Substitutions in a minibinder against a MerR family regulator

The target was a MerR family transcriptional regulator from Fastidiosibacteraceae.

Target sequence: MAEMIVSGDYISIIELSEMLCVPQTIIIEWIEHDVVSAKIQADSYYVAAYDIARAKSAMRLMRDLDVNSSAISIILSLREKIKSLEAILPANLH

Starting binder sequence: ESEEEIEERLLRILSLFARAKSAEELEEIFRRIMSLARRNDLDEIFHRFFKEDEEARRLLERLVERRRESRDPEERRVIRRFFFFVLAIIA

Predicted starting complex, target first:
């Protein structure tokens, strides 16, 4: 439900910082390392709704595993690649 | 405070949010919900509440309708921000 309602929408990094309790400086670092994508509008950064799950995952990785943003980017990219490869394998063969 | 008492408090606060009379009241109550969510020991309760509770779902549906029908830009912005918060909780 929430995903549908904000689908195609954006939230500022100020608001995202408040929601995740993560400093804005860290979210900017995530943007710089392609952990999340952002657009710039009126000199502010905005993150798409579809990247909220990635931001939540990044926060958990940083908090629980104490990995830096470069490592987070690699971890998340590898997880997406594994998921993509799994989608071609047994689930497709039914 | 027991898990059941916390869930009852969440339901009461969300009900107040869904019935708020102004953008200012919506903002005030939203900040109370966010403040409660900052407690680390409540993470799983919040996740389950917003993802699975039937009465919470009905209140969220009421908020969807309210945002759709509202002509107050500030009210619509607060409710929009609240749905981003719910997305972050259940992600």
């Amino acid at each position: 439900m929430a995903e549908m309602i904000v689908s195609g929408d954006y939230i500022s990094i100020i608001e995202l910082s408040e929601m995740l309790c993560v400093p804005q400086t860290i979210i900017i670092e995530w943007i710089e390392h392609d952990v999340v994508s952002a657009k710039i509008q009126a000199d502010s950064y905005y993150v798409a709704a579809y990247d909220i799950a990635r931001a939540k995952s990044a926060m958990r990785l940083m908090r629980d595993l104490d990995v830096n943003s470069s490592a987070i980017s690699i971890i998340l990219s590898l997880r997406e690649k594994i998921k993509s490869l799994e989608a071609i394998l047994p689930a497709n063969l039914h | 405070e027991s898990e059941e008492e916390i869930e009852e408090r969440l339901l009461r606060i969300l009900s107040l949010f869904a019935r708020a009379k102004s953008a200012e009241e919506l903002e005030e109550i939203f900040r109370r919900i966010m403040s409660l969510a900052r407690r680390n020991d409540l993470d799983e309760i919040f996740h389950r509440f917003f993802k699975e509770d039937e009465e919470a779902r009905r209140l969220l549906e009421r908020l969807v309708e309210r945002r759709r029908e509202s002509r107050d830009p500030e009210e619509r912005r607060v409710i929009r921000r609240f749905f981003f918060f719910v997305l972050a909780i259940i992600a």

All structures and effects on binding described here were computed, not measured.

The first mutant, F84M in the binder's fifth helix, had lower predicted affinity than the starting design. F84 had nestled among the target's V6, D9, Y10, I11, M19, A49 and I52. Methionine no longer reached Y10 or A49, suggesting that a thin, flexible chain filled this largely hydrophobic pocket less well than a ring.

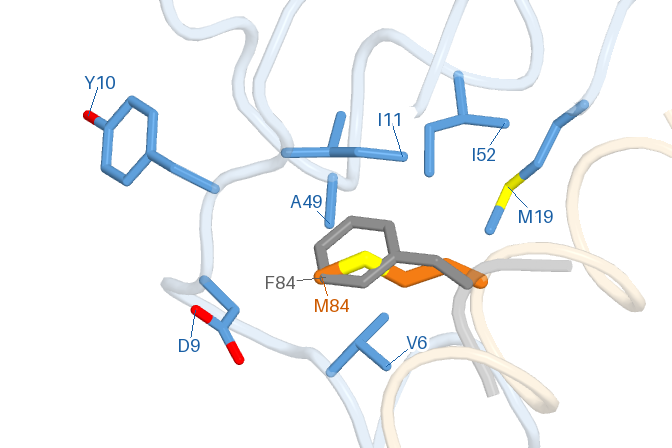
F84M with target V6, I11, M19, A49 and I52; the old side chain is gray, the new one orange and target residues blue. The close-ups each come from a single predicted structure, whose polar contacts are dashed; some don't hold up in repeat predictions, and the text doesn't count them.

With F83L+F85V, the modelled interaction got much weaker. Binder F83 had rested against target A2 and I5, and F85 against target M19. The mutant could not be placed reliably, so lost aromatic packing was a plausible but unconfirmed cause.

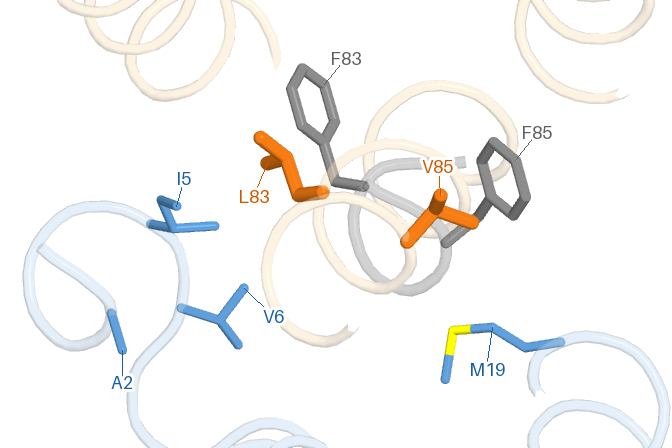
F83L+F85V with target A2, I5, V6 and M19.

M34R+E61D+I89Q was predicted to destabilize the complex greatly. R34 replaced methionine's packing against target E18 with a salt bridge, but binder R31 and R81 lost their bridges to target E18 and E15. The shorter D61 only grazed target M1, and position 89 remained marginal. No single substitution could be blamed.

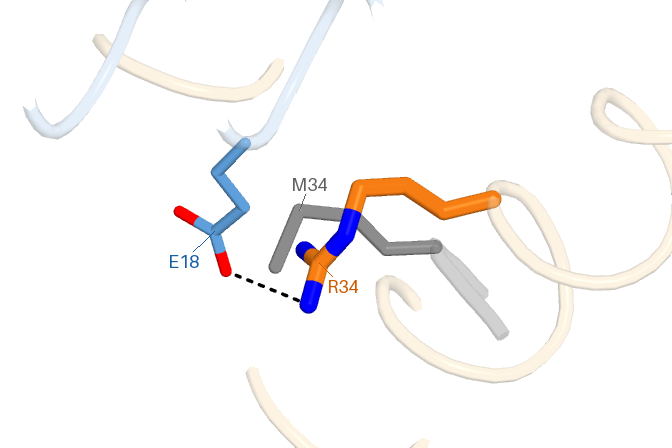
M34R with target E18.

Computed binding went down with D43P. The aspartate had brushed target R63, whereas proline made no lasting contact. Hydrogen bonds appeared elsewhere, so the contacts did not readily explain the decline; proline may have strained the binder's third helix.

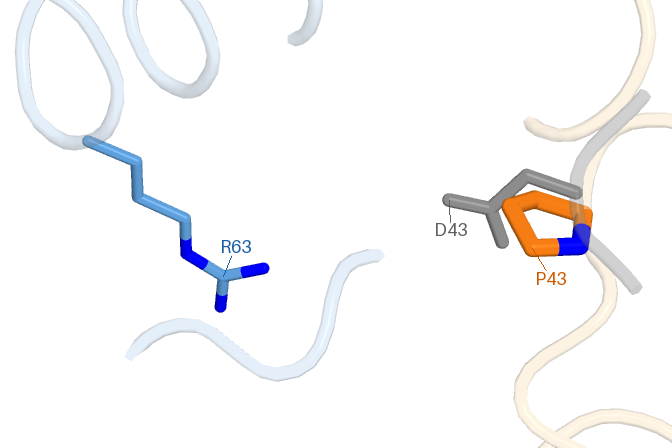
D43P with target R63.

D43E left predicted affinity about the same. The longer acid reached target R63 to form a salt bridge, while binder F83 slipped away from target A2. An added ion pair was not enough here, and the starting sequence remained the working design.

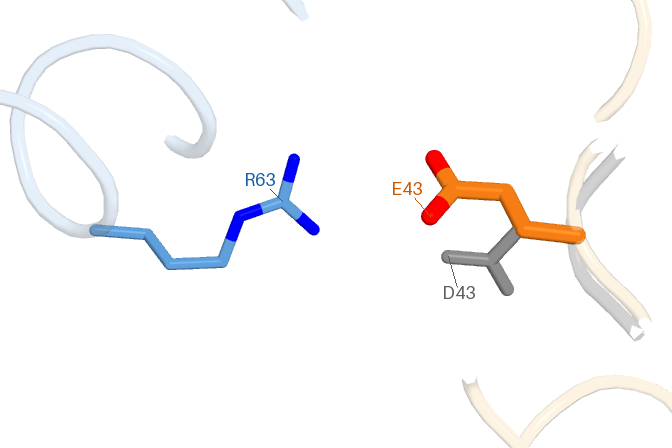
D43E with target R63.

E61I+F85M+A88R made the modelled interaction far weaker. The original residues had contacted target M1, M19 and K56, respectively, and the mutant had no dependable binding arrangement. Arginine may have been ill suited beside the target's positive K56, but its effect was not isolated.

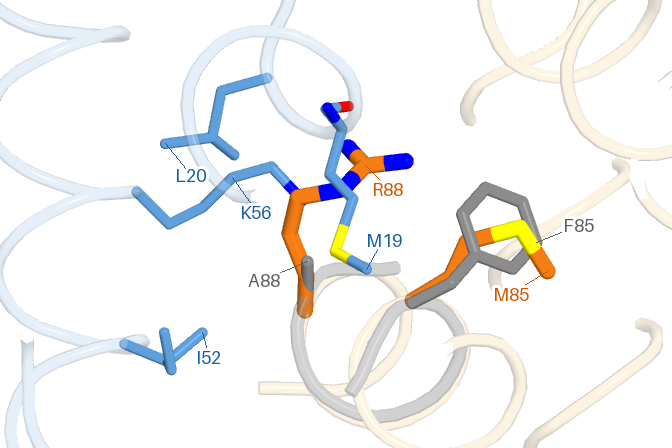
F85M+A88R overlaid on the earlier design's pose, with target M19, L20, I52 and K56.

With V64L in the fourth helix, computed binding went down sharply. Both valine and leucine touched target I5, so the contacts offered no explanation. One possibility was that the site had little room for a larger side chain.

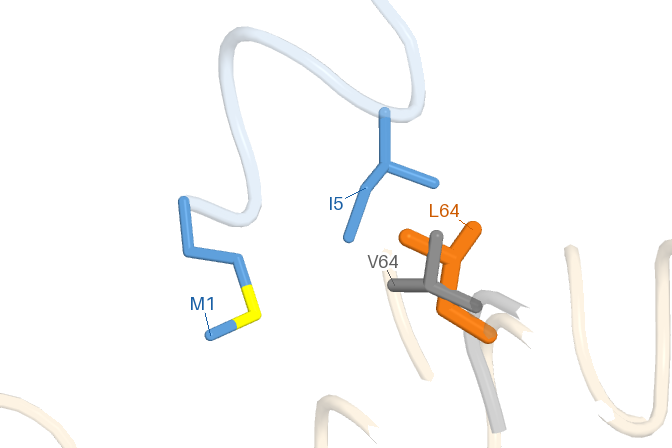
V64L with target M1 and I5.

D43E+R80K gave higher predicted affinity and became the working design. E43 formed salt bridges with target R60 and R63. K80 kept arginine's packing against target D9 and its hydrogen bond to the target's Y10 backbone, while binder R67 took over the bridge to D9. Since D43E alone had been neutral, R80K appeared to make the difference, possibly in cooperation with E43.

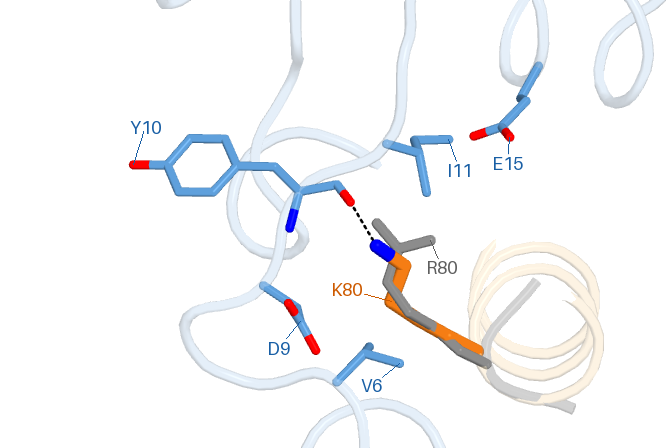
R80K with target V6, D9, Y10, I11 and E15.

R38A+L87E was predicted to destabilize this complex severely. Binder R38 had lain against target C21, and L87 against target E3, A49 and I52. No trustworthy pose emerged, but placing an acid beside nonpolar residues and another glutamate was probably costly, and shortening R38 may have contributed.

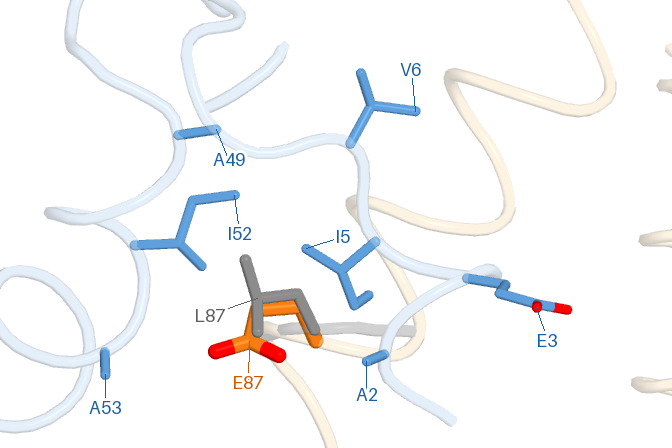
L87E with nearby target residues, including E3, A49 and I52.

Computed binding was essentially unchanged by E75I, which was not kept. Neither side chain engaged the target consistently. The salt bridge to target D9 passed from binder R67 to K80, showing that modelled contacts could rearrange without a net benefit.

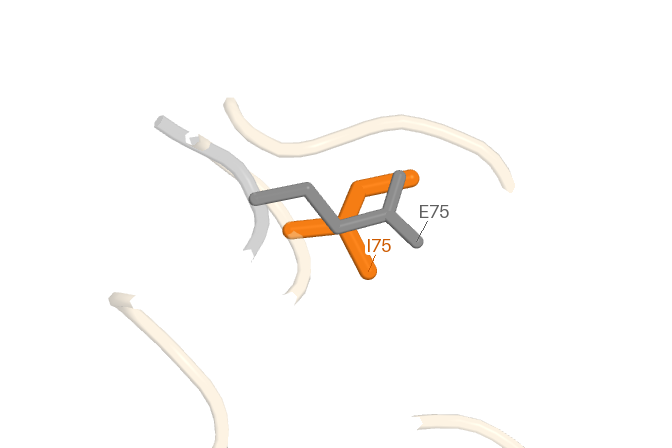
E75I, with no target residue close enough to be drawn.

A88I made the modelled interaction stronger and joined the working design. Alanine had offered only a backbone hydrogen bond to target K56. Isoleucine preserved that bond and also reached the target's M19, L20 and I52. Its branched hydrocarbon probably covered a hydrophobic patch that alanine had left unfilled.

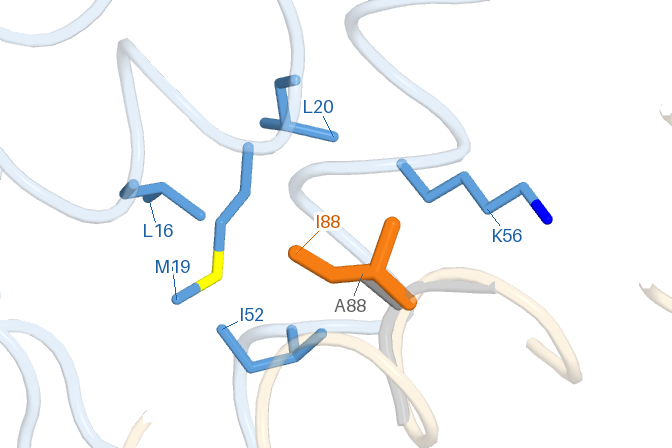
A88I with target L16, M19, L20, I52 and K56.

Predicted affinity was much lower with F83G. Removing the ring ended its contact with target I5, the binder shifted, and binder L87 lost touch with target E3 and A49. The phenylalanine seemed to help seat the fifth helix, although glycine could also have loosened the helix itself.

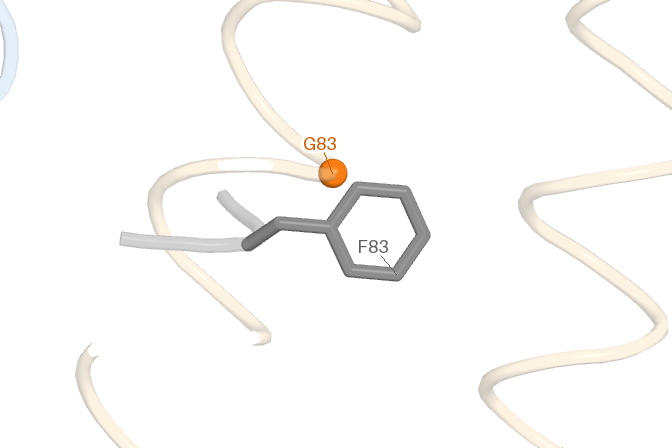
F83G, with the old binder overlaid on the new pose and no target residue close enough to be drawn.

R31L+V64A+F85E brought computed binding down. L31 gave up the salt bridge to target E18, and binder R38 lost its hold on target E18 and C21. A64 still met target I5, while E85 set a charge against the target's nonpolar M19. Either the lost contacts or that mismatch could have been responsible.

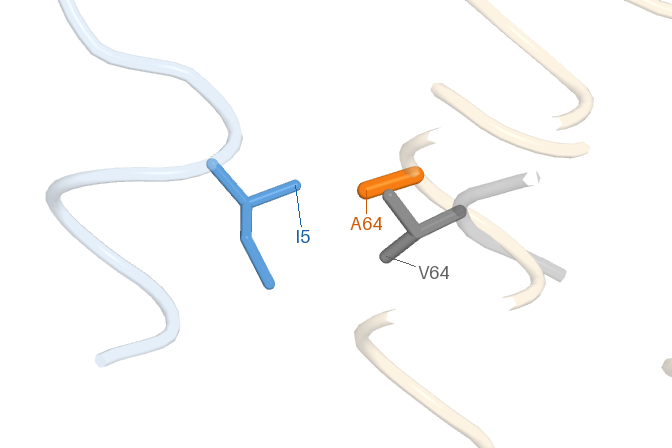
V64A with target I5.

The modelled interaction became much weaker with M34F+R81W. M34 had been peripheral in the working design, but R81 had leaned on target M19 and paired with target E15. Tryptophan could not supply that charge, though without a reliable model of the mutant complex the cause stayed uncertain.

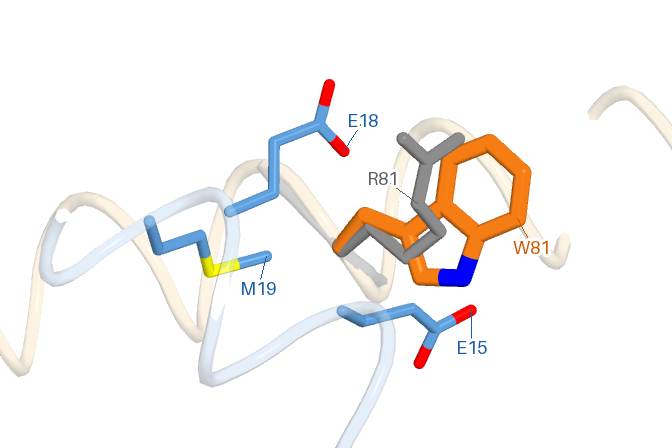
R81W overlaid on the earlier design's pose, with target E15, E18 and M19.

V64A+E69R+A91S was predicted to stabilize the complex, and all three substitutions were carried forward. A64 stayed against target I5, R69 made no persistent contact, and the terminal S91 added a backbone hydrogen bond to target R60. Binder L60 also reached target M1, and binder R67 bonded to the target's I5 backbone. Alanine may have let the fourth helix settle closer, but the credit could not be assigned.

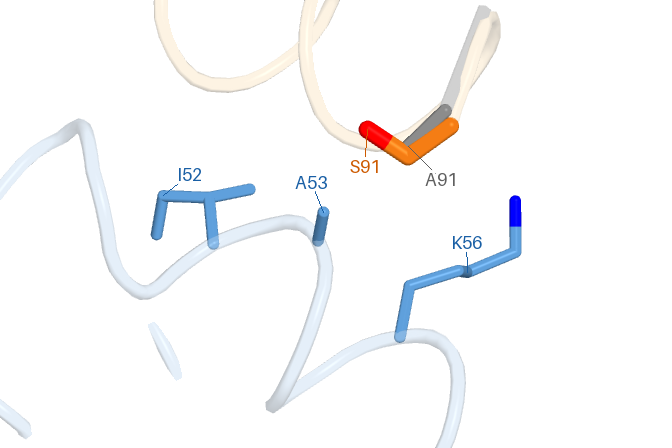
A91S with target I52, A53 and K56.

F84Y lowered predicted affinity greatly. Tyrosine formed a hydrogen bond to target D9 but lost phenylalanine's packing against target V6, D9 and Y10. Binder R67 and K80 also lost polar contacts along that stretch. Accommodating the hydroxyl apparently cost more than its new bond returned.

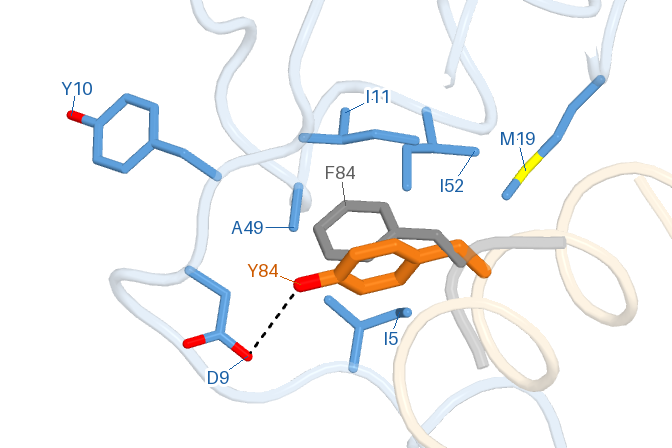
F84Y with target I5, D9, Y10, I11, M19, A49 and I52.

Computed binding fell steeply with F84T+V86W. Of the target pocket around F84, threonine retained only I11. W86 kept valine's contact with target A2 and extended to target M1. An emptied pocket was the likeliest cause, in keeping with the other substitutions at 84, although V86W was not tested alone.

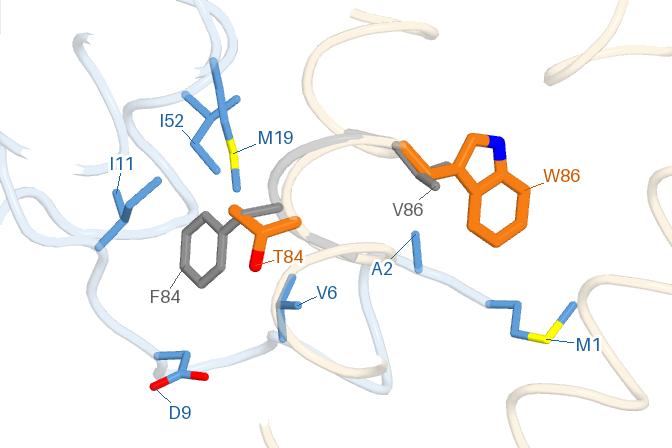
F84T+V86W with target M1, A2, V6, D9, I11, M19 and I52.

E43D+L87Y weakened the modelled interaction. The shorter acid lost the salt bridge to target R63, and tyrosine kept leucine's contacts with target E3 and I52 but not A49. Because exchanging the acids at 43 had earlier been neutral, a poorly fitting tyrosine was plausible, though the surrounding sequence had since changed.

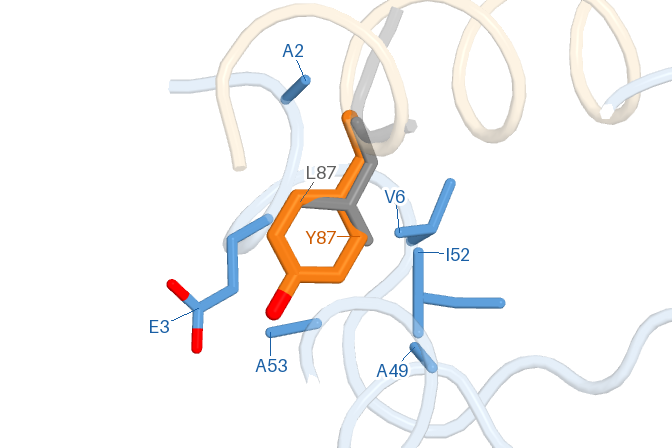
L87Y with target A2, E3, V6, A49, I52 and A53.

The best design carried D43E+V64A+E69R+R80K+A88I+A91S, and its predicted affinity was far higher than that of the starting design.

Final binder sequence: ESEEEIEERLLRILSLFARAKSAEELEEIFRRIMSLARRNDLEEIFHRFFKEDEEARRLLERLAERRRRSRDPEERRVIKRFFFFVLIIIS

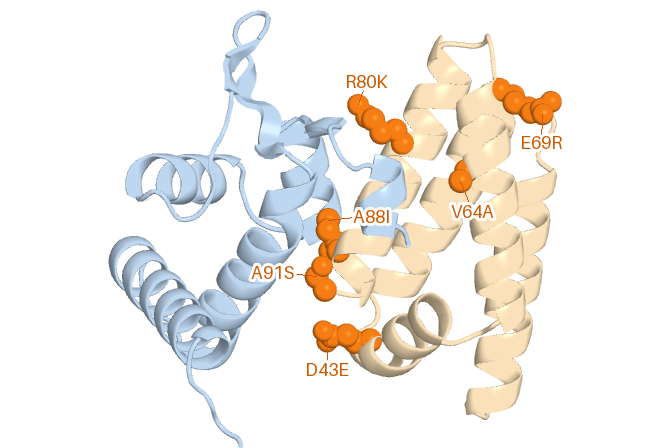
The final complex, with the target pale blue, the binder pale orange and side chains that differ from the start as orange spheres.

For this target, the predictions favored a hydrophobic face on the binder's fifth helix. Its center was phenylalanine at 84, in the pocket lined by target V6, I11, M19, A49 and I52. Around it, binder F83 covered target A2 and I5, F85 met target M19, and L87 fitted against target A49 and I52. Isoleucine at 88, extending the face toward target L20, was the only substitution that raised computed binding on its own.

At the rim, the favored design matched the target's acidic D9, E15 and E18 with binder R67, R81 and R31, and its basic R63 with binder E43. It also had lysine at 80 and small residues at 64 and 91, although these were adopted only in combinations. The predictions argued against methionine or tyrosine at 84, glycine at 83, leucine at 64 and proline at 43. Less directly, they discouraged putting charges on the hydrophobic face or removing the arginines that bordered it.